A leucine near the end of the target's chain sat on a helix of nonpolar side chains edged by arginines, and this helix formed much of the site for a nanobody (VHH). The target was a C-methyltransferase domain-containing protein from the Cyanobacteriota/Melainabacteria group. All structures here were modeled, so every effect on binding is a prediction rather than a measurement.

Target sequence: MIKGIKMQYFEEFLKKINFEKQLKKMAKVYKNKKILIYGAGSFYEVLHSNYDLSCLNIIGISDKNKTAGNVQTLYGYPAIKPGDIKKINPDVILVGLPDPIYLIEALKIDYSGIKIAPLVNKDRIEFLREILKI

Starting nanobody: QVQLVESGGGLVQAGGSLRLSCAASGRTDNIVIAGWFRQAPGKEREFVAVVLLSTGATDYAHSVKGRFTISRDNAKNTVYLQMNSLKPEDTAVYYCAVLVELPGGLYYRYWGQGTQVTVSS

Modelled complex:
């Protein structure tokens, strides 16, 4: 029985959907916008390791578990406690989860007035089907 | 943590129909997608159909599109595959599979035991 999905499946999926092209488009859309990343698990680690995110003005990164305590930096960005996000006042929160739909809904309630969007745009059924196929 | 039991397989003539069922038990509330796969002798297991449990959205392999329909009954924790216009090349063991999502982007896949479908010409 497989207990978890290997990170290489995330790598292959990101190539399949051409995330590099999405990233370039995002850099234009969010030019000069303050971006906070929410969700710094293994999926974000794949993104950070395989793609150059420096084209985005990422001012901090937040995660329910990893930035709740006394962590100062994560992935080279300021670590932001979820409770401090309003003080940081980003223009947009980009969610770094592989299946972010329910978290986006929750964040819209908690951070009304801030744009919330996925970091990776993908077809959800395609994504989950590809994982199920492995 | 999740157990899957398939049923509904059997022998059928070409052009006939069968309905497969996949009953899930255990911790089923975190299942995000369910599907059917099949494996013919000497071949690799191949995708047949999937359904998202939250929305009911579906997707199919090209070879079965228009002939097979996947559906769900969330109250019974059961997924169905209605197979119409069956062909000899649909002969295979059909497996139900589900994907469970846990916090932190953790995914676990569970398989059923399989049910044989044999389509005679």
């Amino acid at each position: 029985m497989i207990k978890g999905i290997k990170m290489q499946y995330f790598e292959e999926f990101l190539k399949k959907i051409n995330f590099e092209k999405q990233l370039k488009k995002m850099a234009k859309v969010y030019k000069n916008k303050k971006i906070l990343i929410y969700g710094a698990g293994s999926f974000y680690e794949v993104l950070h390791s395989n793609y150059d995110l420096s084209c985005l003005n990422i001012i901090g990164i937040s995660d329910k578990n990893k930035t709740a305590g006394n962590v100062q930096t994560l992935y080279g960005y300021p670590a932001i406690k979820p409770g401090d996000i309003k003080k940081i006042n980003p223009d947009v929160i980009l969610v770094g989860l592989p299946d972010p739909i329910y978290l986006i809904e929750a964040l819209k309630i908690d951070y009304s007035g801030i744009k919330i969007a996925p970091l990776v745009n993908k077809d959800r059924i395609e994504f989950l089907r590809e994982i199920l196929k492995i | 943590q999740v157990q899957l039991v398939e049923s509904g397989g059997g022998l059928v003539q070409a052009g006939g129909s069968l309905r497969l069922s996949c009953a899930a038990s255990g911790r089923t509330d975190n299942i995000v997608i369910a599907g059917w796969f099949r494996q013919a002798p000497g071949k690799e297991r191949e995708f047949v159909a999937v359904v998202l449990l939250s929305t009911g959205a579906t997707d199919y392999a090209h070879s079965v599109k228009g002939r097979f329909t996947i559906s769900r009954d969330n109250a019974k924790n059961t997924v169905y595959l209605q197979m119409n216009s069956l062909k000899p090349e649909d002969t295979a063991v059909y497996y139900c599979a589900v994907l469970v999502e846990l916090p932190g982007g953790l995914y676990y896949r569970y398989w059923g035991q399989g049910t044989q479908v044999t389509v005679s010409s």

Numbering runs sequentially along each chain, not by an antibody scheme. Changed residues always belong to the binder, and the partners they touched to the target.

The first round combined Ile33→Met in CDR1, Leu53→Ile in CDR2 and Gly105→His in CDR3. Ile33 had rested on target Leu128 and Arg129, Leu53 had no lasting partner, and Gly105 had grazed Phe10 and Pro98. The variant came out far behind the start in the prediction. It could not be placed reliably, so no contacts explained the loss.

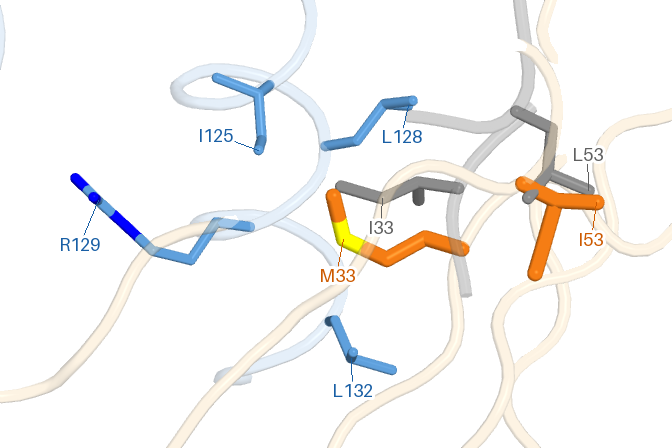
Ile33→Met and Leu53→Ile with target Leu128 and Arg129, showing old side chains in gray, new ones in orange and target residues in blue. Throughout, dashed lines are the polar contacts of just the one model drawn; the text goes by what most predictions agree on, which may be fewer bonds.

Again from the start, Ile33→Met was paired with Asp59→Glu. In CDR2, Asp59 had touched Ile125 and formed a salt bridge with Arg129. The prediction put this pair far behind, with no dependable placement. Glutamate keeps the charge but reaches farther, which may have strained the bridge, though neither change was isolated.

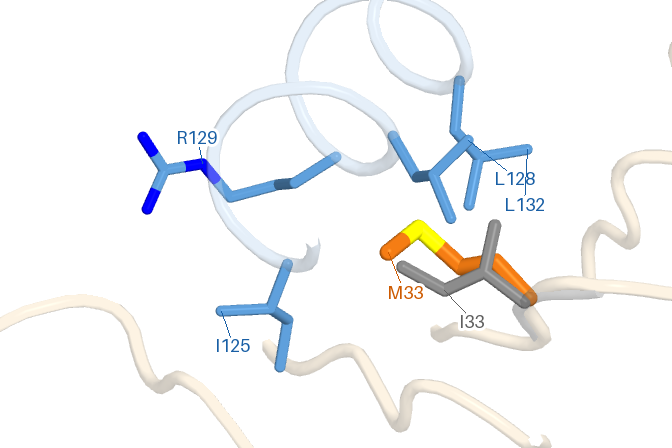
Ile33→Met, overlaid on the earlier pose, with target Ile125, Leu128, Arg129 and Leu132.

Next came Ile33→Val, Tyr108→Gly and Arg109→Val. Ile33 had lain on the helix, Tyr108 had brushed Ile2, and Arg109 had hydrogen-bonded to the backbone of Leu132 and Ile134. This design came out far behind in the prediction, its position uncertain. Valine's side chain cannot make those hydrogen bonds, one possible cost among several.

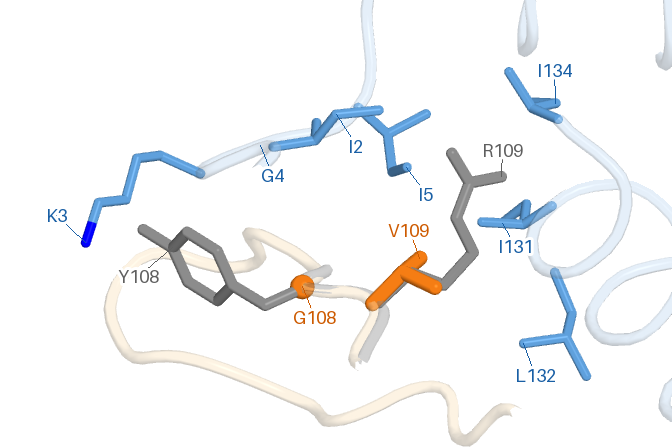
Arg109→Val and Tyr108→Gly, overlaid on the earlier pose, with target Ile2, Leu132 and Ile134.

Leu99→Met and Tyr107→Ala both altered CDR3. Leu99 had contacted Ile131, while Tyr107 had nestled among Ile5, Phe10, Pro98, Leu128 and Ile131. In the prediction the pair fell far behind and found no convincing fit. Alanine probably left that nonpolar patch unfilled, although the methionine may also have mattered.

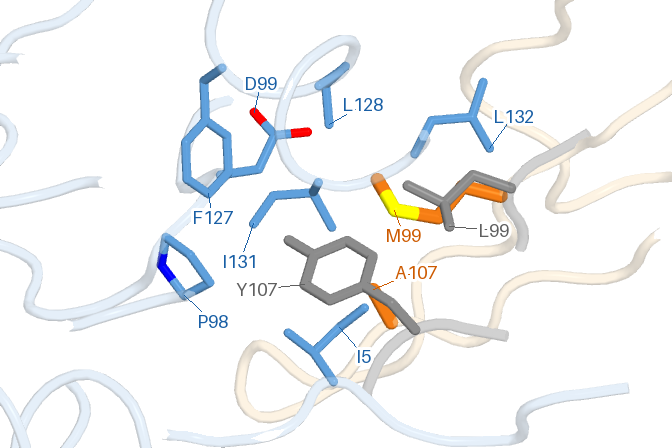
Tyr107→Ala and Leu99→Met with target Pro98, Leu128 and Ile131.

Tyr107→Leu alone then replaced the ring in that same patch. It came out ahead in the prediction and became the running best. Leu107 lay against Pro98 and Phe127, and its backbone hydrogen-bonded to that of Ile5. Binder Gln1 and Tyr110 reached target Ile2, while binder Arg109 lost its hydrogen bond to Leu132. Leucine apparently kept enough nonpolar bulk while letting this version of the loop engage the target's N-terminus.

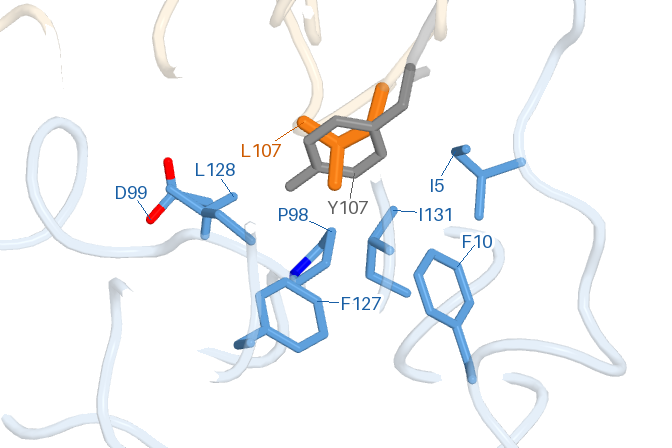
Tyr107→Leu with target Ile5, Phe10, Pro98 and Phe127.

On that design, Ser54→Met replaced a hydrogen-bond partner of Arg124, and Tyr108→Phe altered a ring resting on Gly4. The result was about level in the prediction, and neither change was kept. Met54 only skimmed Tyr102, Phe108 touched Lys3 and Gly4, and binder Leu99 lost contact with Leu132. Small gains and losses may have canceled.

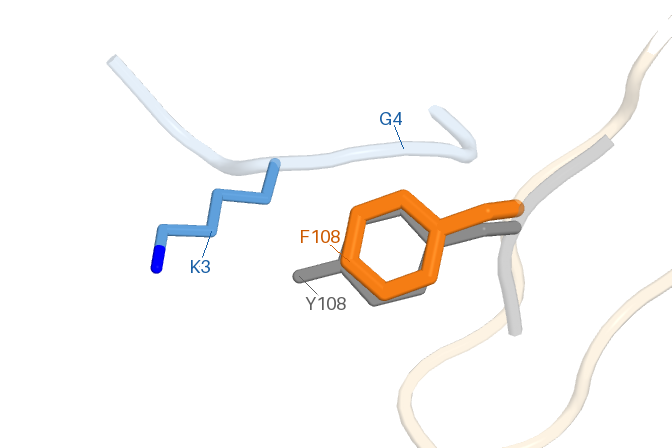
Tyr108→Phe with target Lys3 and Gly4.

The following round joined Ile33→Met, Ser54→Asp and Thr55→Asn. Here Ile33 had touched only Leu128, Ser54 had bonded to Arg124, and Thr55 had lacked a steady partner. The trio came out ahead in the prediction and was carried forward. Met33 spread across Ile125, Leu128, Arg129 and Leu132. Asp54 formed a salt bridge with Arg124 and leaned on Tyr102, hydrogen-bonding to it, while Asn55 hardly reached Arg124. Broader packing and the charge pair plausibly outweighed contacts lost by binder Gln1, Leu99 and Leu107. Since Met33 had also appeared in two losing designs, its companions or background evidently mattered.

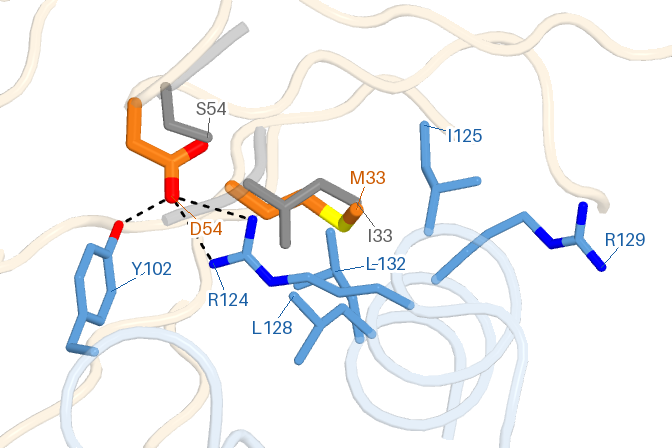
Ile33→Met and Ser54→Asp with target Tyr102, Arg124, Leu128 and Arg129.

Asp54→Lys reversed the charge facing Arg124 and Tyr102. It landed far behind the running best in the prediction. Lys54 still touched Tyr102 and found a salt bridge with Glu105, but lost the Arg124 bridge and the Tyr102 hydrogen bond. The new bridge seemingly could not repay those losses, especially with a positive arginine nearby.

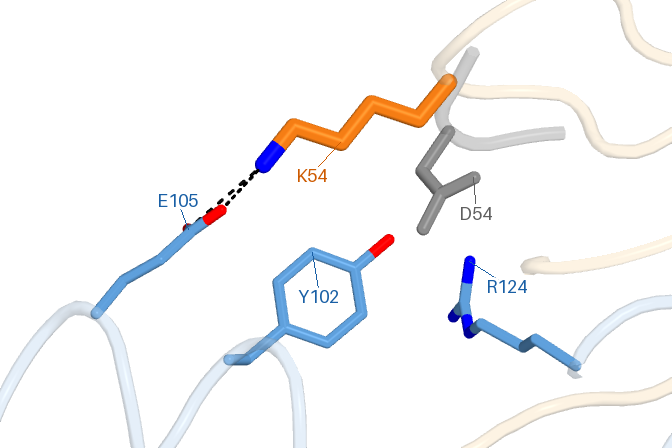
Asp54→Lys with target Tyr102, Glu105 and Arg124.

Ala97→Phe came with Gly105→Asn. Ala97 had sat against Leu132, and Gly105 had lightly touched target Leu97 and Pro98. The prediction left this variant far behind, without a trustworthy arrangement. A phenyl ring may not have fitted where a methyl group already met the helix, but the asparagine could have contributed.

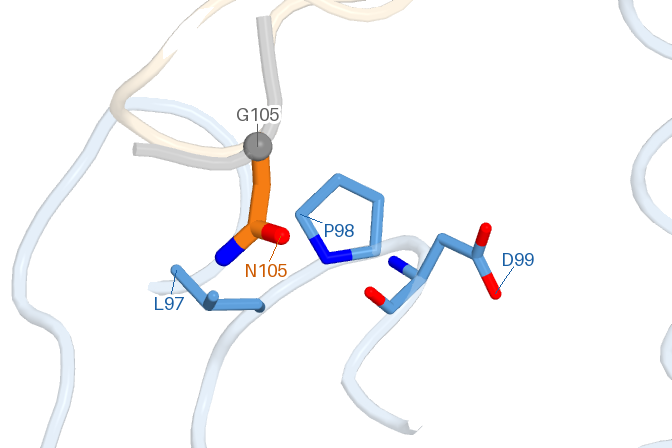
Gly105→Asn, overlaid on the earlier pose, with target Leu97, Pro98 and Asp99.

Leu99→Val shortened a side chain that had lain on Leu128 and Ile131. This change came out far behind in the prediction. Val99 touched Leu132 instead, and binder Val50 lost Ile125, although binder Leu107 gained Phe127 and Trp111 gained Leu132. Valine is also nonpolar, so leucine's reach was the likelier requirement.

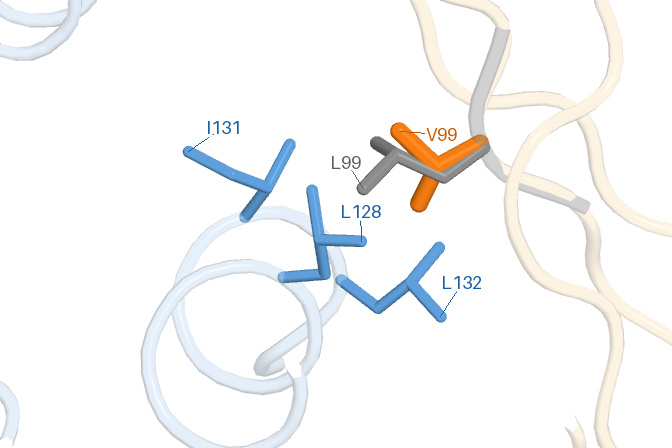
Leu99→Val with target Leu128, Ile131 and Leu132, the old binder overlaid on the new pose.

Asp54→Ser restored the original residue beside Tyr102 and Arg124. The reversion came out behind in the prediction, and Ser54 made only glancing contact with either. This isolated the aspartate's contribution. Negative had done better than neutral, and neutral better than positive, as expected if pairing with Arg124 mattered.

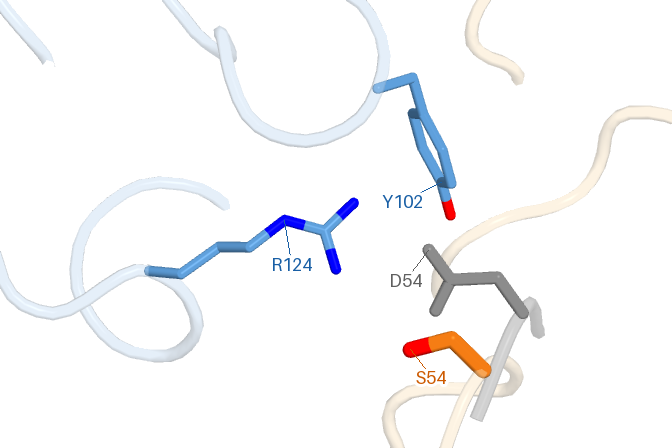
Asp54→Ser with target Tyr102 and Arg124.

Met33→Gly and Leu107→Tyr were tried together. Met33 had covered the helix from Ile125 to Leu132, and Leu107 had touched Ile5 and Pro98. Far behind in the prediction, the variant had no well-defined binding mode. Removing the methionine side chain was a plausible cause, though this round could not separate the two changes.

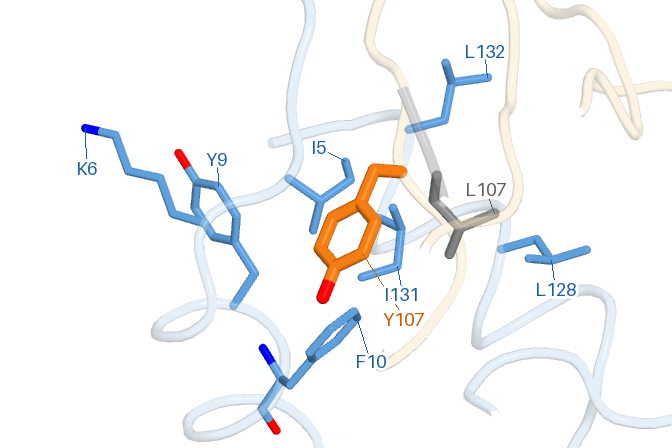
Leu107→Tyr, overlaid on the earlier pose, with target Ile5, Tyr9 and Phe10.

Leu107→Tyr was then paired with Tyr108→Lys. Leu107 had rested on Ile5 and Pro98, and Tyr108 on Lys3 and Gly4. This pair came out ahead in the prediction and became the running best. The binder shifted, and Tyr107 settled among Tyr9, Phe10, Pro98, Phe127, Leu128 and Ile131, with a backbone hydrogen bond to Tyr9. Lys108 had no stable partner. Binder Leu52, Leu99 and Leu106 gained target Arg124, Leu132 and Ser42 respectively, and binder Glu101 left the like-charged Asp99. Leucine had earlier beaten tyrosine at 107, so the ring's value probably depended on its neighbors and the new seating.

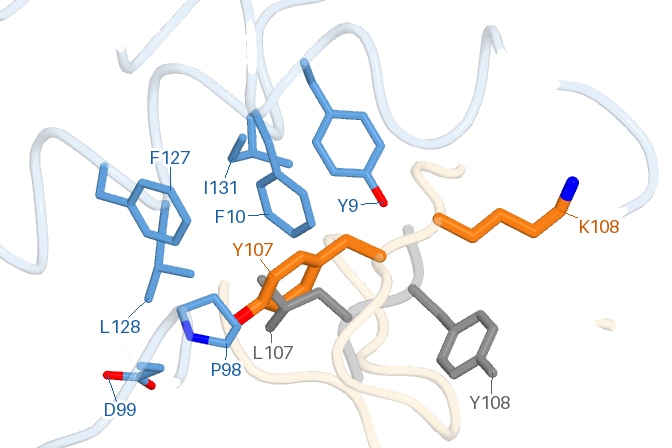
Leu107→Tyr and Tyr108→Lys with target Tyr9, Phe10, Pro98 and Phe127.

Asp59→Lys replaced the acid that had touched Ile125 and paired with Arg129. In the prediction it dropped far behind, and no reliable complex emerged. Turning attraction to Arg129 into repulsion was the likely reason.

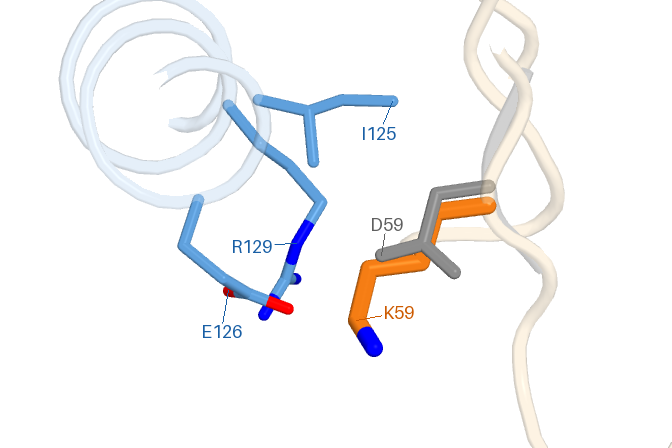
Asp59→Lys with target Ile125, Glu126 and Arg129.

Gly105→His added a side chain where glycine had grazed Phe10 and Pro98. It finished roughly even in the prediction and was not retained. His105 lay against target Leu97 and Pro98, and binder Arg109 regained its hydrogen bond to the Leu132 backbone. The contacts did not explain why these additions brought no gain.

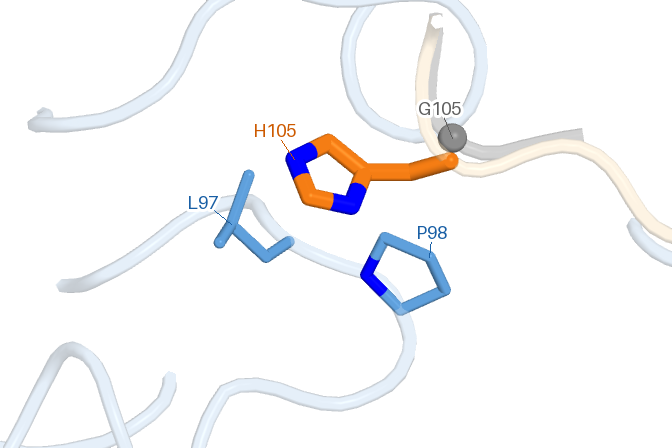
Gly105→His with target Leu97 and Pro98.

Another round combined Gly35→Ser, Gly104→Glu and Tyr107→Phe. Gly35 had just reached Leu132, the Gly104 backbone had hydrogen-bonded to Ser42, and Tyr107 had filled the patch around Phe10. The design came out far behind in the prediction, with its placement unresolved. Replacing either glycine might have crowded the interface, and the lost hydroxyl could not be judged separately.

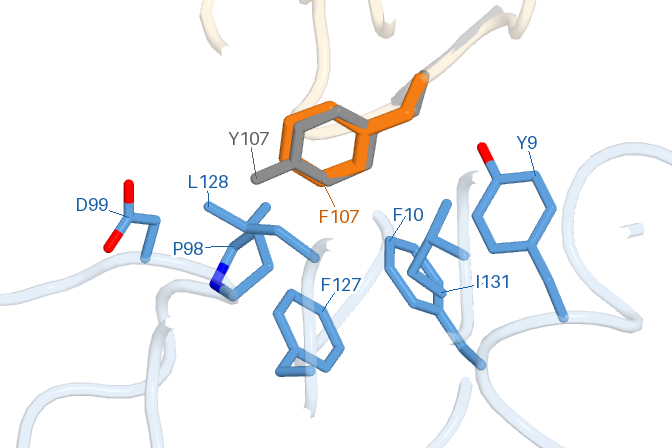
Tyr107→Phe, overlaid on the earlier pose, with target Tyr9, Phe10 and Phe127.

Val50→Ile and Leu106→Phe enlarged two side chains. Val50 had contacted Ile125 and Arg129, and Leu106 had touched Met7 and Ser42. The prediction placed the pair far behind. Ile50 kept its partners, but binder Phe106 and Gly104 now met Lys28, and Tyr107 reached Val29. Binder Met33 lost Ile125, Leu52 lost Arg124, and Asp54 lost its hydrogen bond to Tyr102. The added bulk seemingly displaced the binder.

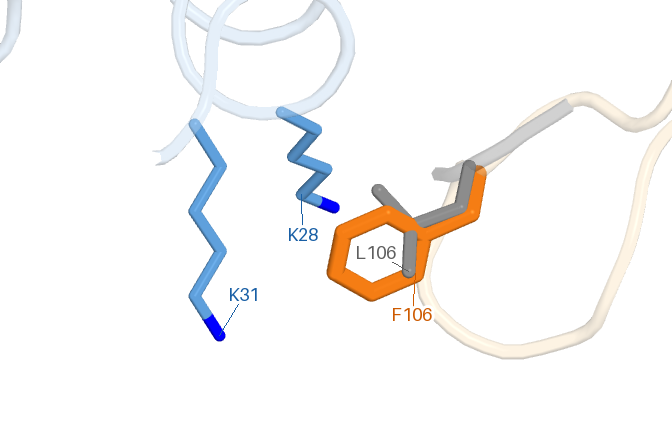
Leu106→Phe with target Lys28 and Lys31, the old binder overlaid on the new pose.

Leu52→Phe put a ring where leucine had lain against Arg124 and Ile125. It came out far behind in the prediction and lacked a credible docking position. The larger, stiffer side chain probably could not fit so near the helix.

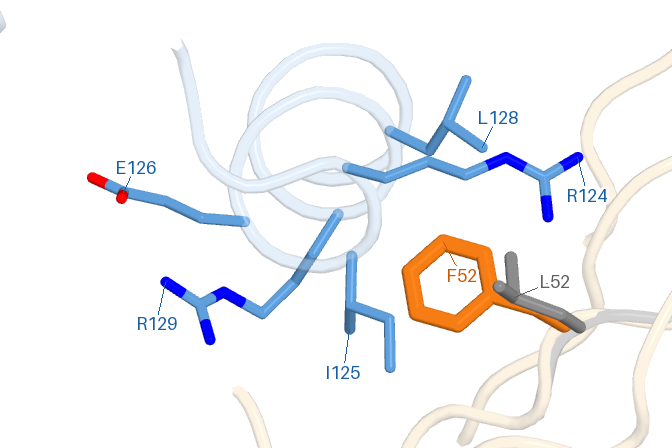
Leu52→Phe, overlaid on the earlier pose, with target Arg124, Ile125 and Leu128.

The best design overall came from the round pairing Leu107→Tyr with Tyr108→Lys. It differed from the start by Ile33→Met, Ser54→Asp, Thr55→Asn and Tyr108→Lys, and came out far ahead of it in the prediction, with a confidently modeled interface.

Final nanobody: QVQLVESGGGLVQAGGSLRLSCAASGRTDNIVMAGWFRQAPGKEREFVAVVLLDNGATDYAHSVKGRFTISRDNAKNTVYLQMNSLKPEDTAVYYCAVLVELPGGLYKRYWGQGTQVTVSS

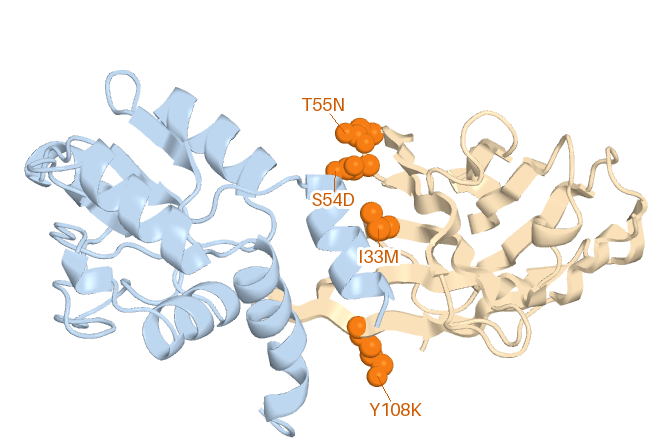
The final complex, with the target in pale blue, the binder in pale orange and side chains that differ from the start as orange spheres.

The predictions favored a binder that covered the helix's nonpolar face and met its arginines with acids: binder Asp54 for target Arg124, and Asp59 for Arg129. Binder Met33, Val50, Leu52, Ala97 and Leu99 supplied the packing, alongside framework Phe37 and Phe47. In CDR3, position 107 suited a large, mostly nonpolar side chain, tyrosine or leucine depending on context, while Gly104 and Leu106 met target Ser42 and Arg109 held the target's terminal backbone.

The clearest things to avoid were lysine at binder positions 54 or 59, a shorter side chain at 99 and an aromatic ring at 52. Less certainly, because the changes came in combinations, the predictions also disfavored stripping the side chains at 33 or 107 and adding bulk at 97, 104 or 106.